The target is the 50S ribosomal protein L7ae from a Nitrososphaerota archaeon.

Target sequence: MKMKNLEKIIKEAISSNKCKIGTRQVMGSIRGSKLIVLSNSLMSRNKSKILEEAKSAQVPMLNYDGNSVQLGRLCNKTFRISALSLRIGKDNEIQELLSEFGNK

Starting minibinder: PPPVDAMMTPEERAFVDRFLTDQEAFDRLLEAIRRAGDPQARFAFAMATKYRASPDAPPADDDPSEEEQKRFVLLGFRAARRKGLIPANQ

Predicted starting complex, target first:
């Protein structure tokens, strides 16, 4: 159920070109993000950098409970994705996702 | 460097878009790139297989942007097509 909601907003963001994909792209675009999504396989040093800047910019983060292969497949891509930035999403949709994944 | 979308014909864009979303098509492309075998193809093959969304793919410290993956796929596609390894319309 929570996976269907996450998949839906990701597909909307991708189809409307309101999504940044990849760890380096996300690091450079945290400001302006509505939600940062991280795979569980993201390397610790990259995760720490993203966490630090997202907290400073007050951008919520969602810890996806799959690895970068699974996140890539969730995004309907043939390549791995460790991090992505959603630049759309209604506040209530984002808060519901954060609640479902146990994030604040 | 210029955006990869600006470097592609509409036909090339259609192939590349499919390769980024259709795993079977992507895997067939990878085999064609491997068979092409020139230095450009070998580079594209190495980069595209490194980031392939597959349970048996080797671990990677980083992941590509979509722009980077498009560039690797386009490079490999052109190399394989030049060698006649890409059917005209799949």
């Amino acid at each position: 159920m929570k996976m269907k909601n996450l998949e839906k907003i990701i597909k909307e963001a991708i189809s409307s070109n309101k999504c940044k994909i990849g760890t380096r792209q996300v690091m450079g675009s945290i400001r302006g993000s509505k939600l940062i999504v991280l795979s569980n396989s993201l390397m610790s040093r990259n995760k720490s950098k993203i966490l630090e800047e997202a907290k400073s910019a007050q951008v919520p983060m969602l810890n996806y409970d799959g690895n970068s292969v699974q996140l890539g497949r969730l995004c309907n891509k043939t390549f791995r994705i460790s991090a992505l930035s959603l630049r759309i999403g209604k506040d209530n949709e984002i808060q519901e996702l954060l609640s479902e994944f146990g994030n604040k | 460097p210029p955006p990869v979308d600006a470097m592609m014909t509409p036909e090339e864009r259609a192939f590349v878009d499919r390769f980024l979303t259709d795993q079977e098509a992507f895997d067939r492309l990878l085999e064609a790139i491997r068979r092409a075998g020139d230095p450009q193809a070998r580079f594209a093959f190495a980069m595209a297989t490194k980031y392939r969304a597959s349970p048996d793919a080797p671990p990677a410290d980083d992941d590509p942007s979509e722009e980077e993956q498009k560039r690797f796929v386009l490079l490999g596609f052109r190399a394989a097509r030049r060698k006649g390894l890409i059917p005209a319309n799949q």

Every structure here is predicted, and every verdict on binding is computed from those structures rather than measured.

The first design, carrying Thr49→Asn and Gln69→Phe, is predicted to bind more tightly than the starting binder. Neither side chain at binder position 49 makes steady contact. At position 69, in the binder's fourth helix, glutamine rested against target Phe79, and phenylalanine reaches Thr78 as well. An aromatic ring plausibly suits this greasy patch better than an amide, though the mutations are not tested separately. The backbone of binder Ala53 also gains a hydrogen bond to target Arg73, while that of binder Lys50 loses one to Arg80. This design becomes the parent.

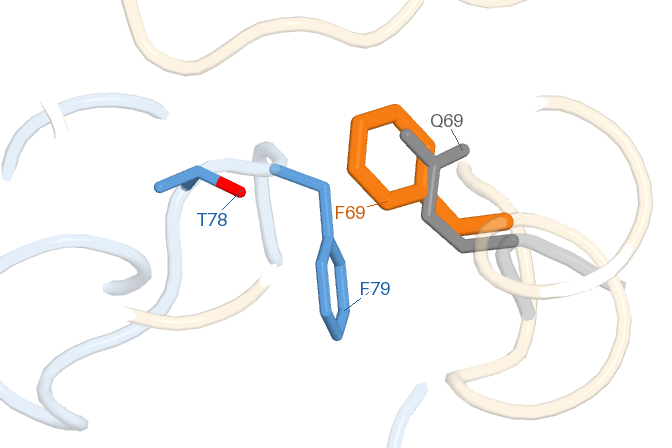
Gln69→Phe beside target Thr78 and Phe79, with the old side chain in gray, the new one in orange and target residues in blue. These views use one predicted model apiece and draw its polar contacts as dashes; the text counts only contacts that most of the models share.

Leu20→Tyr with Ser54→Thr is a setback for predicted binding. Position 20, in the binder's first helix, hydrogen-bonds to target Thr78 through its backbone, and tyrosine adds nothing to that. In the binder's loop, Ser54 grazed target Val69 and Arg73, while threonine grazes only Val69. Such small differences leave the result unexplained, and the parent stays.

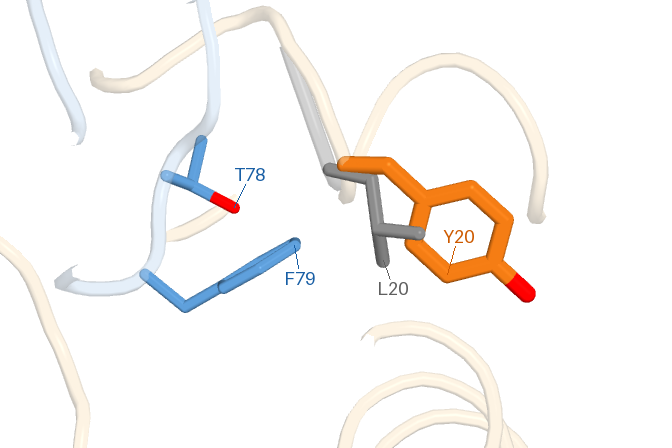
Leu20→Tyr with target Thr78 and Phe79.

Relative to the parent, Arg52→His with Glu68→Arg is expected to bind far worse. The model cannot place this variant reliably. In the parent, binder Arg52 only skims target residues 78 to 80, but Glu68 forms a salt bridge with target Arg24. Arginine at 68 would turn that attraction into repulsion, a plausible cause, although the histidine may contribute.

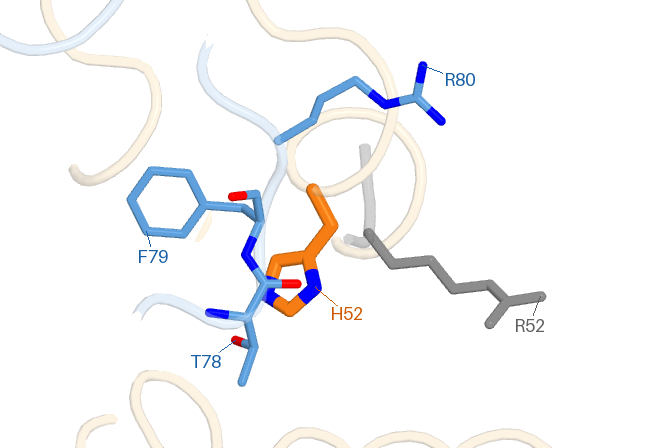
Arg52→His, laid onto the parent's pose, with target Thr78, Phe79 and Arg80.

Next come Leu20→Ile, Phe26→Met and Arg52→Glu, and predicted binding worsens. Ile20 keeps the backbone bonds to target Thr78, Met26 in the second helix leans on Thr78 as phenylalanine did, and Glu52 stays as peripheral as the arginine. The contacts offer no explanation. Losing a rigid ring or reversing a charge could affect the binder's own shape.

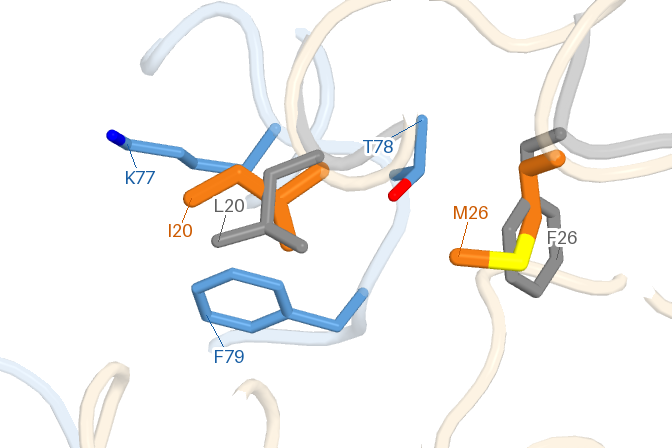
Leu20→Ile and Phe26→Met near target Lys77, Thr78 and Phe79.

The variant with Phe19→Ala, Ser54→Pro and Phe69→Trp is expected to bind much less tightly than the parent. Binder positions 19 and 54 keep their contacts. Trp69 still covers target Thr78 and Phe79 and adds a hydrogen bond to Thr78, and binder Ala60 now touches target Arg80. However, binder Ala53 no longer packs against Thr78. The larger ring or the stiff proline may disturb the loop, while alanine removes much of the bulk at 19.

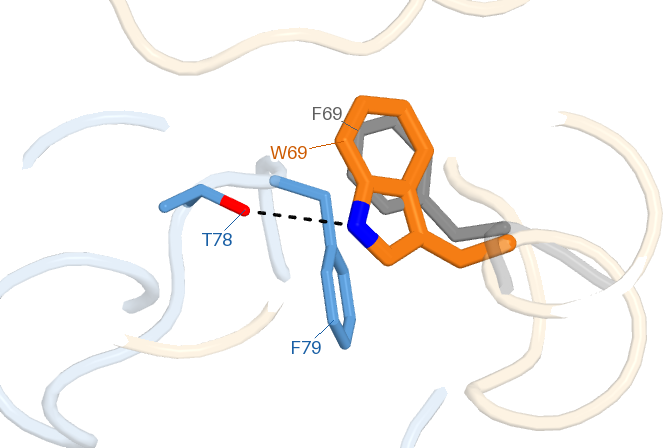
Phe69→Trp with target Thr78 and Phe79.

Phe26→Leu with Ala53→Asp is a step back in computed affinity. Binder Leu26 still rests on target Thr78. Asp53 keeps the backbone bond to Thr78, touches target Val69 and Arg73, and trades a backbone bond to Arg73 for a salt bridge, but it gives up alanine's packing on Phe79. A charged group pays to shed its water in a snug site, which may outweigh the new bridge. The smaller side chain at 26 could also be responsible.

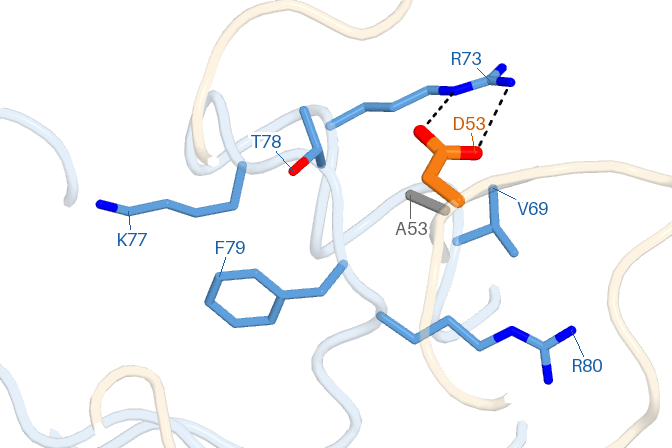
Ala53→Asp among target Val69, Arg73, Lys77, Thr78, Phe79 and Arg80.

Compared with the parent, the design with Phe19→Ile, Leu20→Ile and Phe72→Tyr is predicted to bind better. Both isoleucines preserve the backbone bonds to target Thr78. In the fourth helix, binder Phe72 had no lasting contact, whereas tyrosine's hydroxyl can reach the target, and Tyr72 hydrogen-bonds to Arg24. Binder Lys50 also regains its backbone bond to target Arg80. The tyrosine is the most visible explanation, but credit belongs to the set. All three mutations carry forward in the new parent.

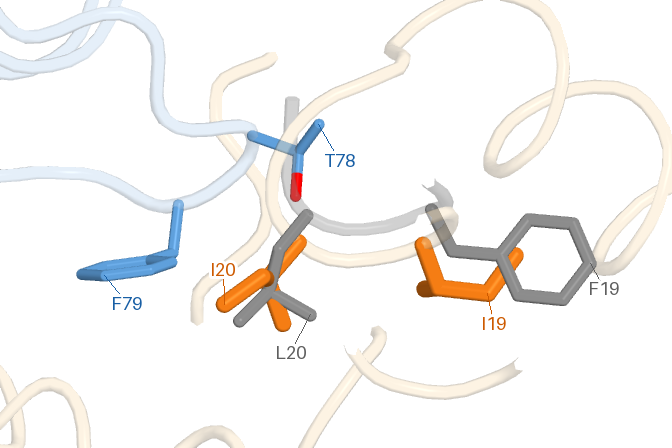
Leu20→Ile and Phe19→Ile with target Thr78 and Phe79.

With Arg52→Lys and Ser54→Lys, computed binding weakens. Both binder loop positions remain on the fringe, 52 near target residues 78 to 80 and 54 near target Val69, so the contacts do not account for the loss. Extra positive charge may be unwelcome near the target's arginines.

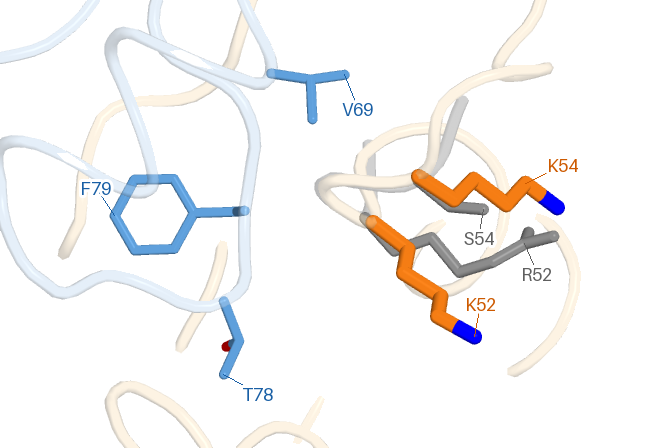
Arg52→Lys and Ser54→Lys with target Val69, Thr78 and Phe79.

The Ile20→Lys, Glu68→Gln and Phe69→Tyr variant is predicted to bind far less tightly than the parent. Binder Lys20 keeps the backbone bonds to target Thr78. Tyr69 stays on Phe79 and adds packing and hydrogen bonds with Thr78. Neutral Gln68, though, only brushes target Arg24, where glutamate made a salt bridge. The lost charge pair may matter more than the added hydrogen bonds.

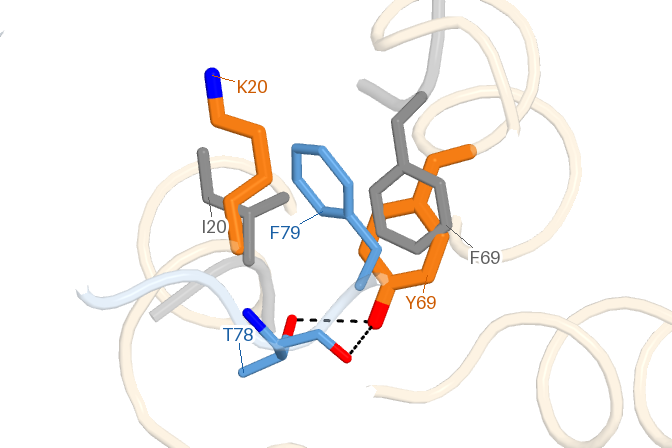
Ile20→Lys and Phe69→Tyr with target Thr78 and Phe79.

Arg52→Leu with Ala57→Leu is a major setback for modelled binding. Binder position 52 goes from a glancing contact to a backbone hydrogen bond with target Arg80, and position 57 still just grazes Arg80. Nothing here explains the drop. Two greasy side chains with little to pack against on the target may favor a different loop shape.

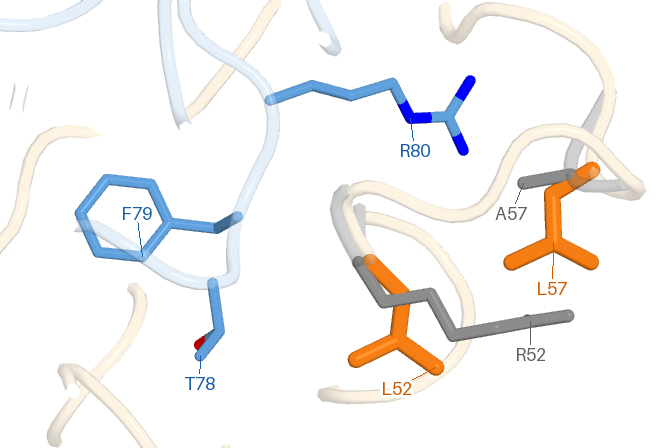
Arg52→Leu and Ala57→Leu with target Thr78, Phe79 and Arg80.

Against the parent, Ser65→Leu with Phe69→Ser is predicted to bind much worse, and no trustworthy pose emerges. In the parent, the small binder Ser65 sits against target Gln25, and Phe69 against target Phe79. Leucine could crowd the first site, and serine is too small and polar to replace a ring at the second.

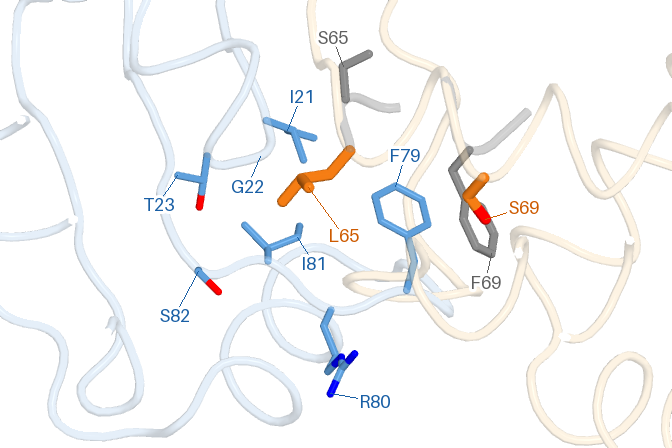
Ser65→Leu and Phe69→Ser, laid onto the parent's pose, with target Ile21 to Thr23 and Phe79 to Ser82.

For Glu68→Lys with Phe69→Tyr, predicted binding falls sharply. Again the model finds no dependable pose. Lysine would put a positive charge where glutamate paired with target Arg24. Tyrosine at binder position 69 could still rest on target Phe79 in an earlier design, which points toward the charge reversal without isolating it.

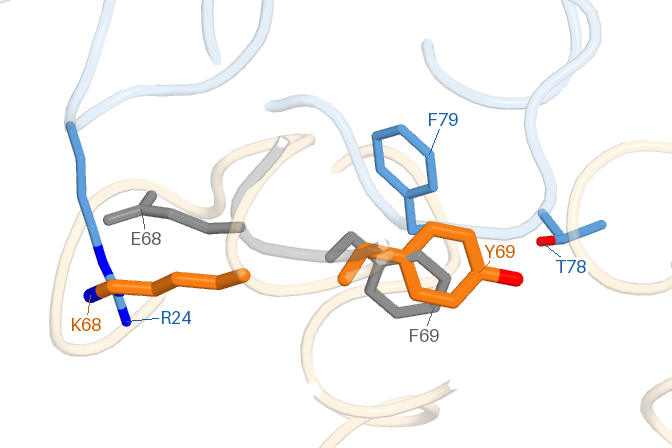
Phe69→Tyr and Glu68→Lys, laid onto the parent's pose, with target Arg24, Thr78 and Phe79.

The design with Ile19→Phe and Ser54→Phe is expected to bind much less tightly than the parent. Restoring the original phenylalanine at binder position 19 leaves its backbone bond to target Thr78 intact, and Phe54 merely grazes target Val69, as serine did. Next door, binder Ala53 loses its packing on Thr78. The same happened in the design with proline at 54, hinting that this position helps seat the loop.

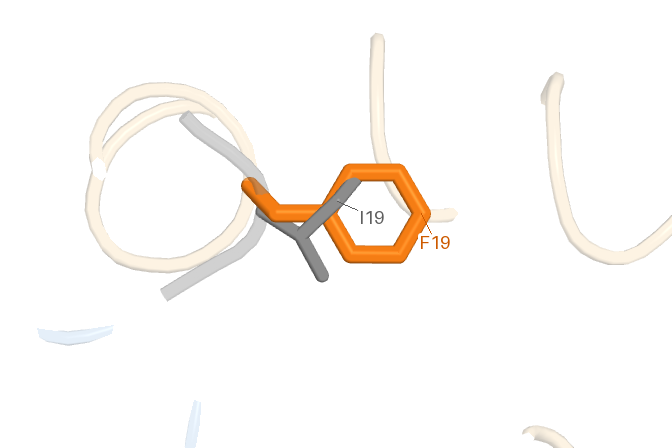
Ile19→Phe, with no target residue close enough to be drawn.

Lys50→Ser with Glu68→Asp costs a great deal of predicted affinity. Ser50, in the binder's third helix, keeps the backbone bond to target Arg80, and Asp68 still forms a salt bridge with target Arg24. Yet binder Asp63 loses its packing on target Gly22 and a hydrogen bond to the backbone of Thr23. Perhaps the shorter acid reaches its partner only by pulling the nearby loop out of place, though the serine may share the blame.

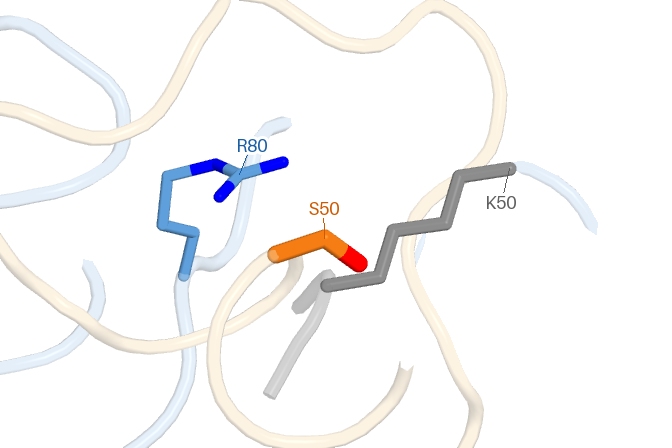
Lys50→Ser with target Arg80.

Relative to the parent, the combination of Glu68→Asp, Phe69→Leu and Tyr72→Asp is expected to bind far worse. Leu69 still packs against target Phe79, but neither aspartate holds on to target Arg24, so the salt bridge from 68 and the hydrogen bond from 72 both disappear. Binder Ala53 also slips off target Val69. The arginine seems to need partners with enough reach as well as suitable charge.

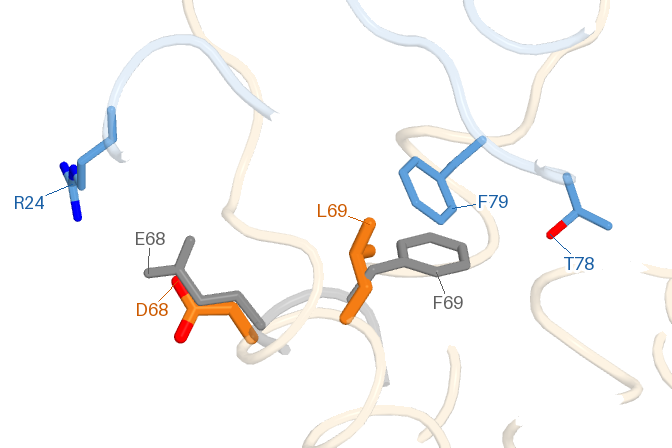
Phe69→Leu and Glu68→Asp with target Arg24, Thr78 and Phe79.

When Ile20→Asp is paired with Glu68→Gln, modelled binding worsens greatly. The binder shifts on the target. Asp20 loses the backbone bonds to target Thr78 that every other residue tried there has kept, and Gln68 has no steady hold on Arg24. Binder Gln23 leaves Thr78, and Ala53 leaves target Val69. Aspartate is a poor helix former and may unsettle the first helix just as the salt bridge is removed.

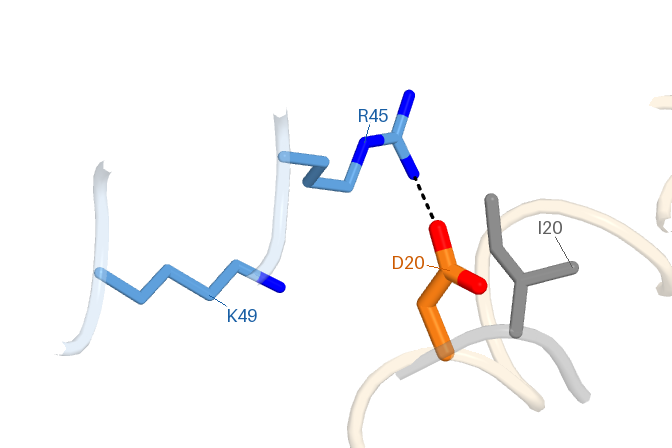
Ile20→Asp, with the old binder laid onto the new pose, near target Arg45 and Lys49.

The Phe69→Ala and Tyr72→Leu variant is predicted to bind far less tightly than the parent, and its placement is uncertain. Alanine removes the ring that lay on target Phe79, and leucine has no hydroxyl to offer target Arg24. The binder's fourth helix thus presumably loses its grip on both.

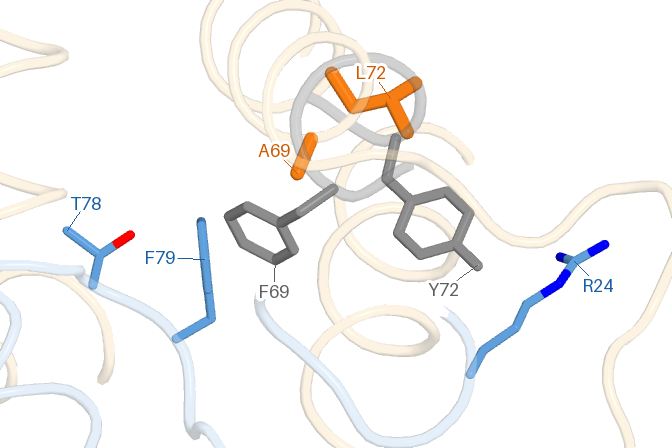
Phe69→Ala and Tyr72→Leu with target Arg24, Thr78 and Phe79.

The best design overall is the seventh, which carries Phe19→Ile, Leu20→Ile, Thr49→Asn, Gln69→Phe and Phe72→Tyr. It is predicted to bind far better than the starting binder, with a confidently modelled interface.

Final sequence: PPPVDAMMTPEERAFVDRIITDQEAFDRLLEAIRRAGDPQARFAFAMANKYRASPDAPPADDDPSEEEFKRYVLLGFRAARRKGLIPANQ

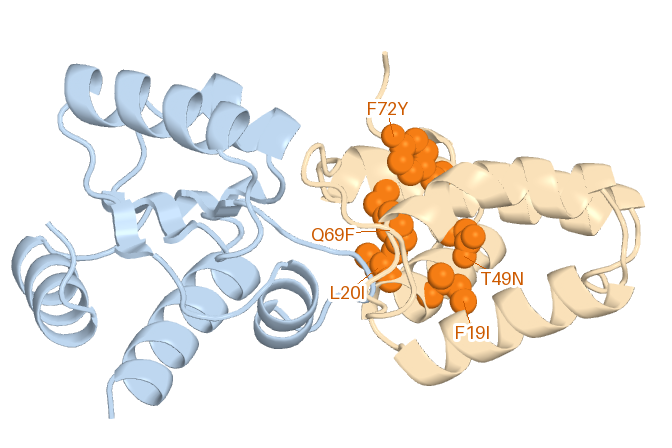
The final complex, with the target in pale blue, the binder in pale orange and the side chains that differ from the start as orange spheres.

The predictions favor a binder that grips the target's loop from Lys77 to Ser82 together with the region around Arg24. Much of the hold on the loop comes from the binder's backbone: positions 19, 20 and 53 hydrogen-bond to target Thr78, and 50, 51 and 58 to Arg80. Binder Gln23, Phe26 and the small Ala53 pack around Thr78. Target Phe79 appears best served by a plain aromatic ring, binder Phe69, while binder Glu66 pairs with Lys77.

At target Arg24, the models favor a long acid at binder position 68, supported by hydrogen bonds from Tyr51 and Tyr72. Nearby, binder Asp63 bonds to target Thr23 and Ser82, and the small Ser65 fits against Gln25.

The things to avoid are less certain, because every design combines mutations. The predictions argue against reversing, neutralizing or shortening the acid at binder position 68, replacing the rings at 26, 69 or 72, and putting aspartate at 20 or 53. They also favor keeping binder Arg52 and Ser54: although these hardly touch the target, every design that changes either is predicted to bind worse.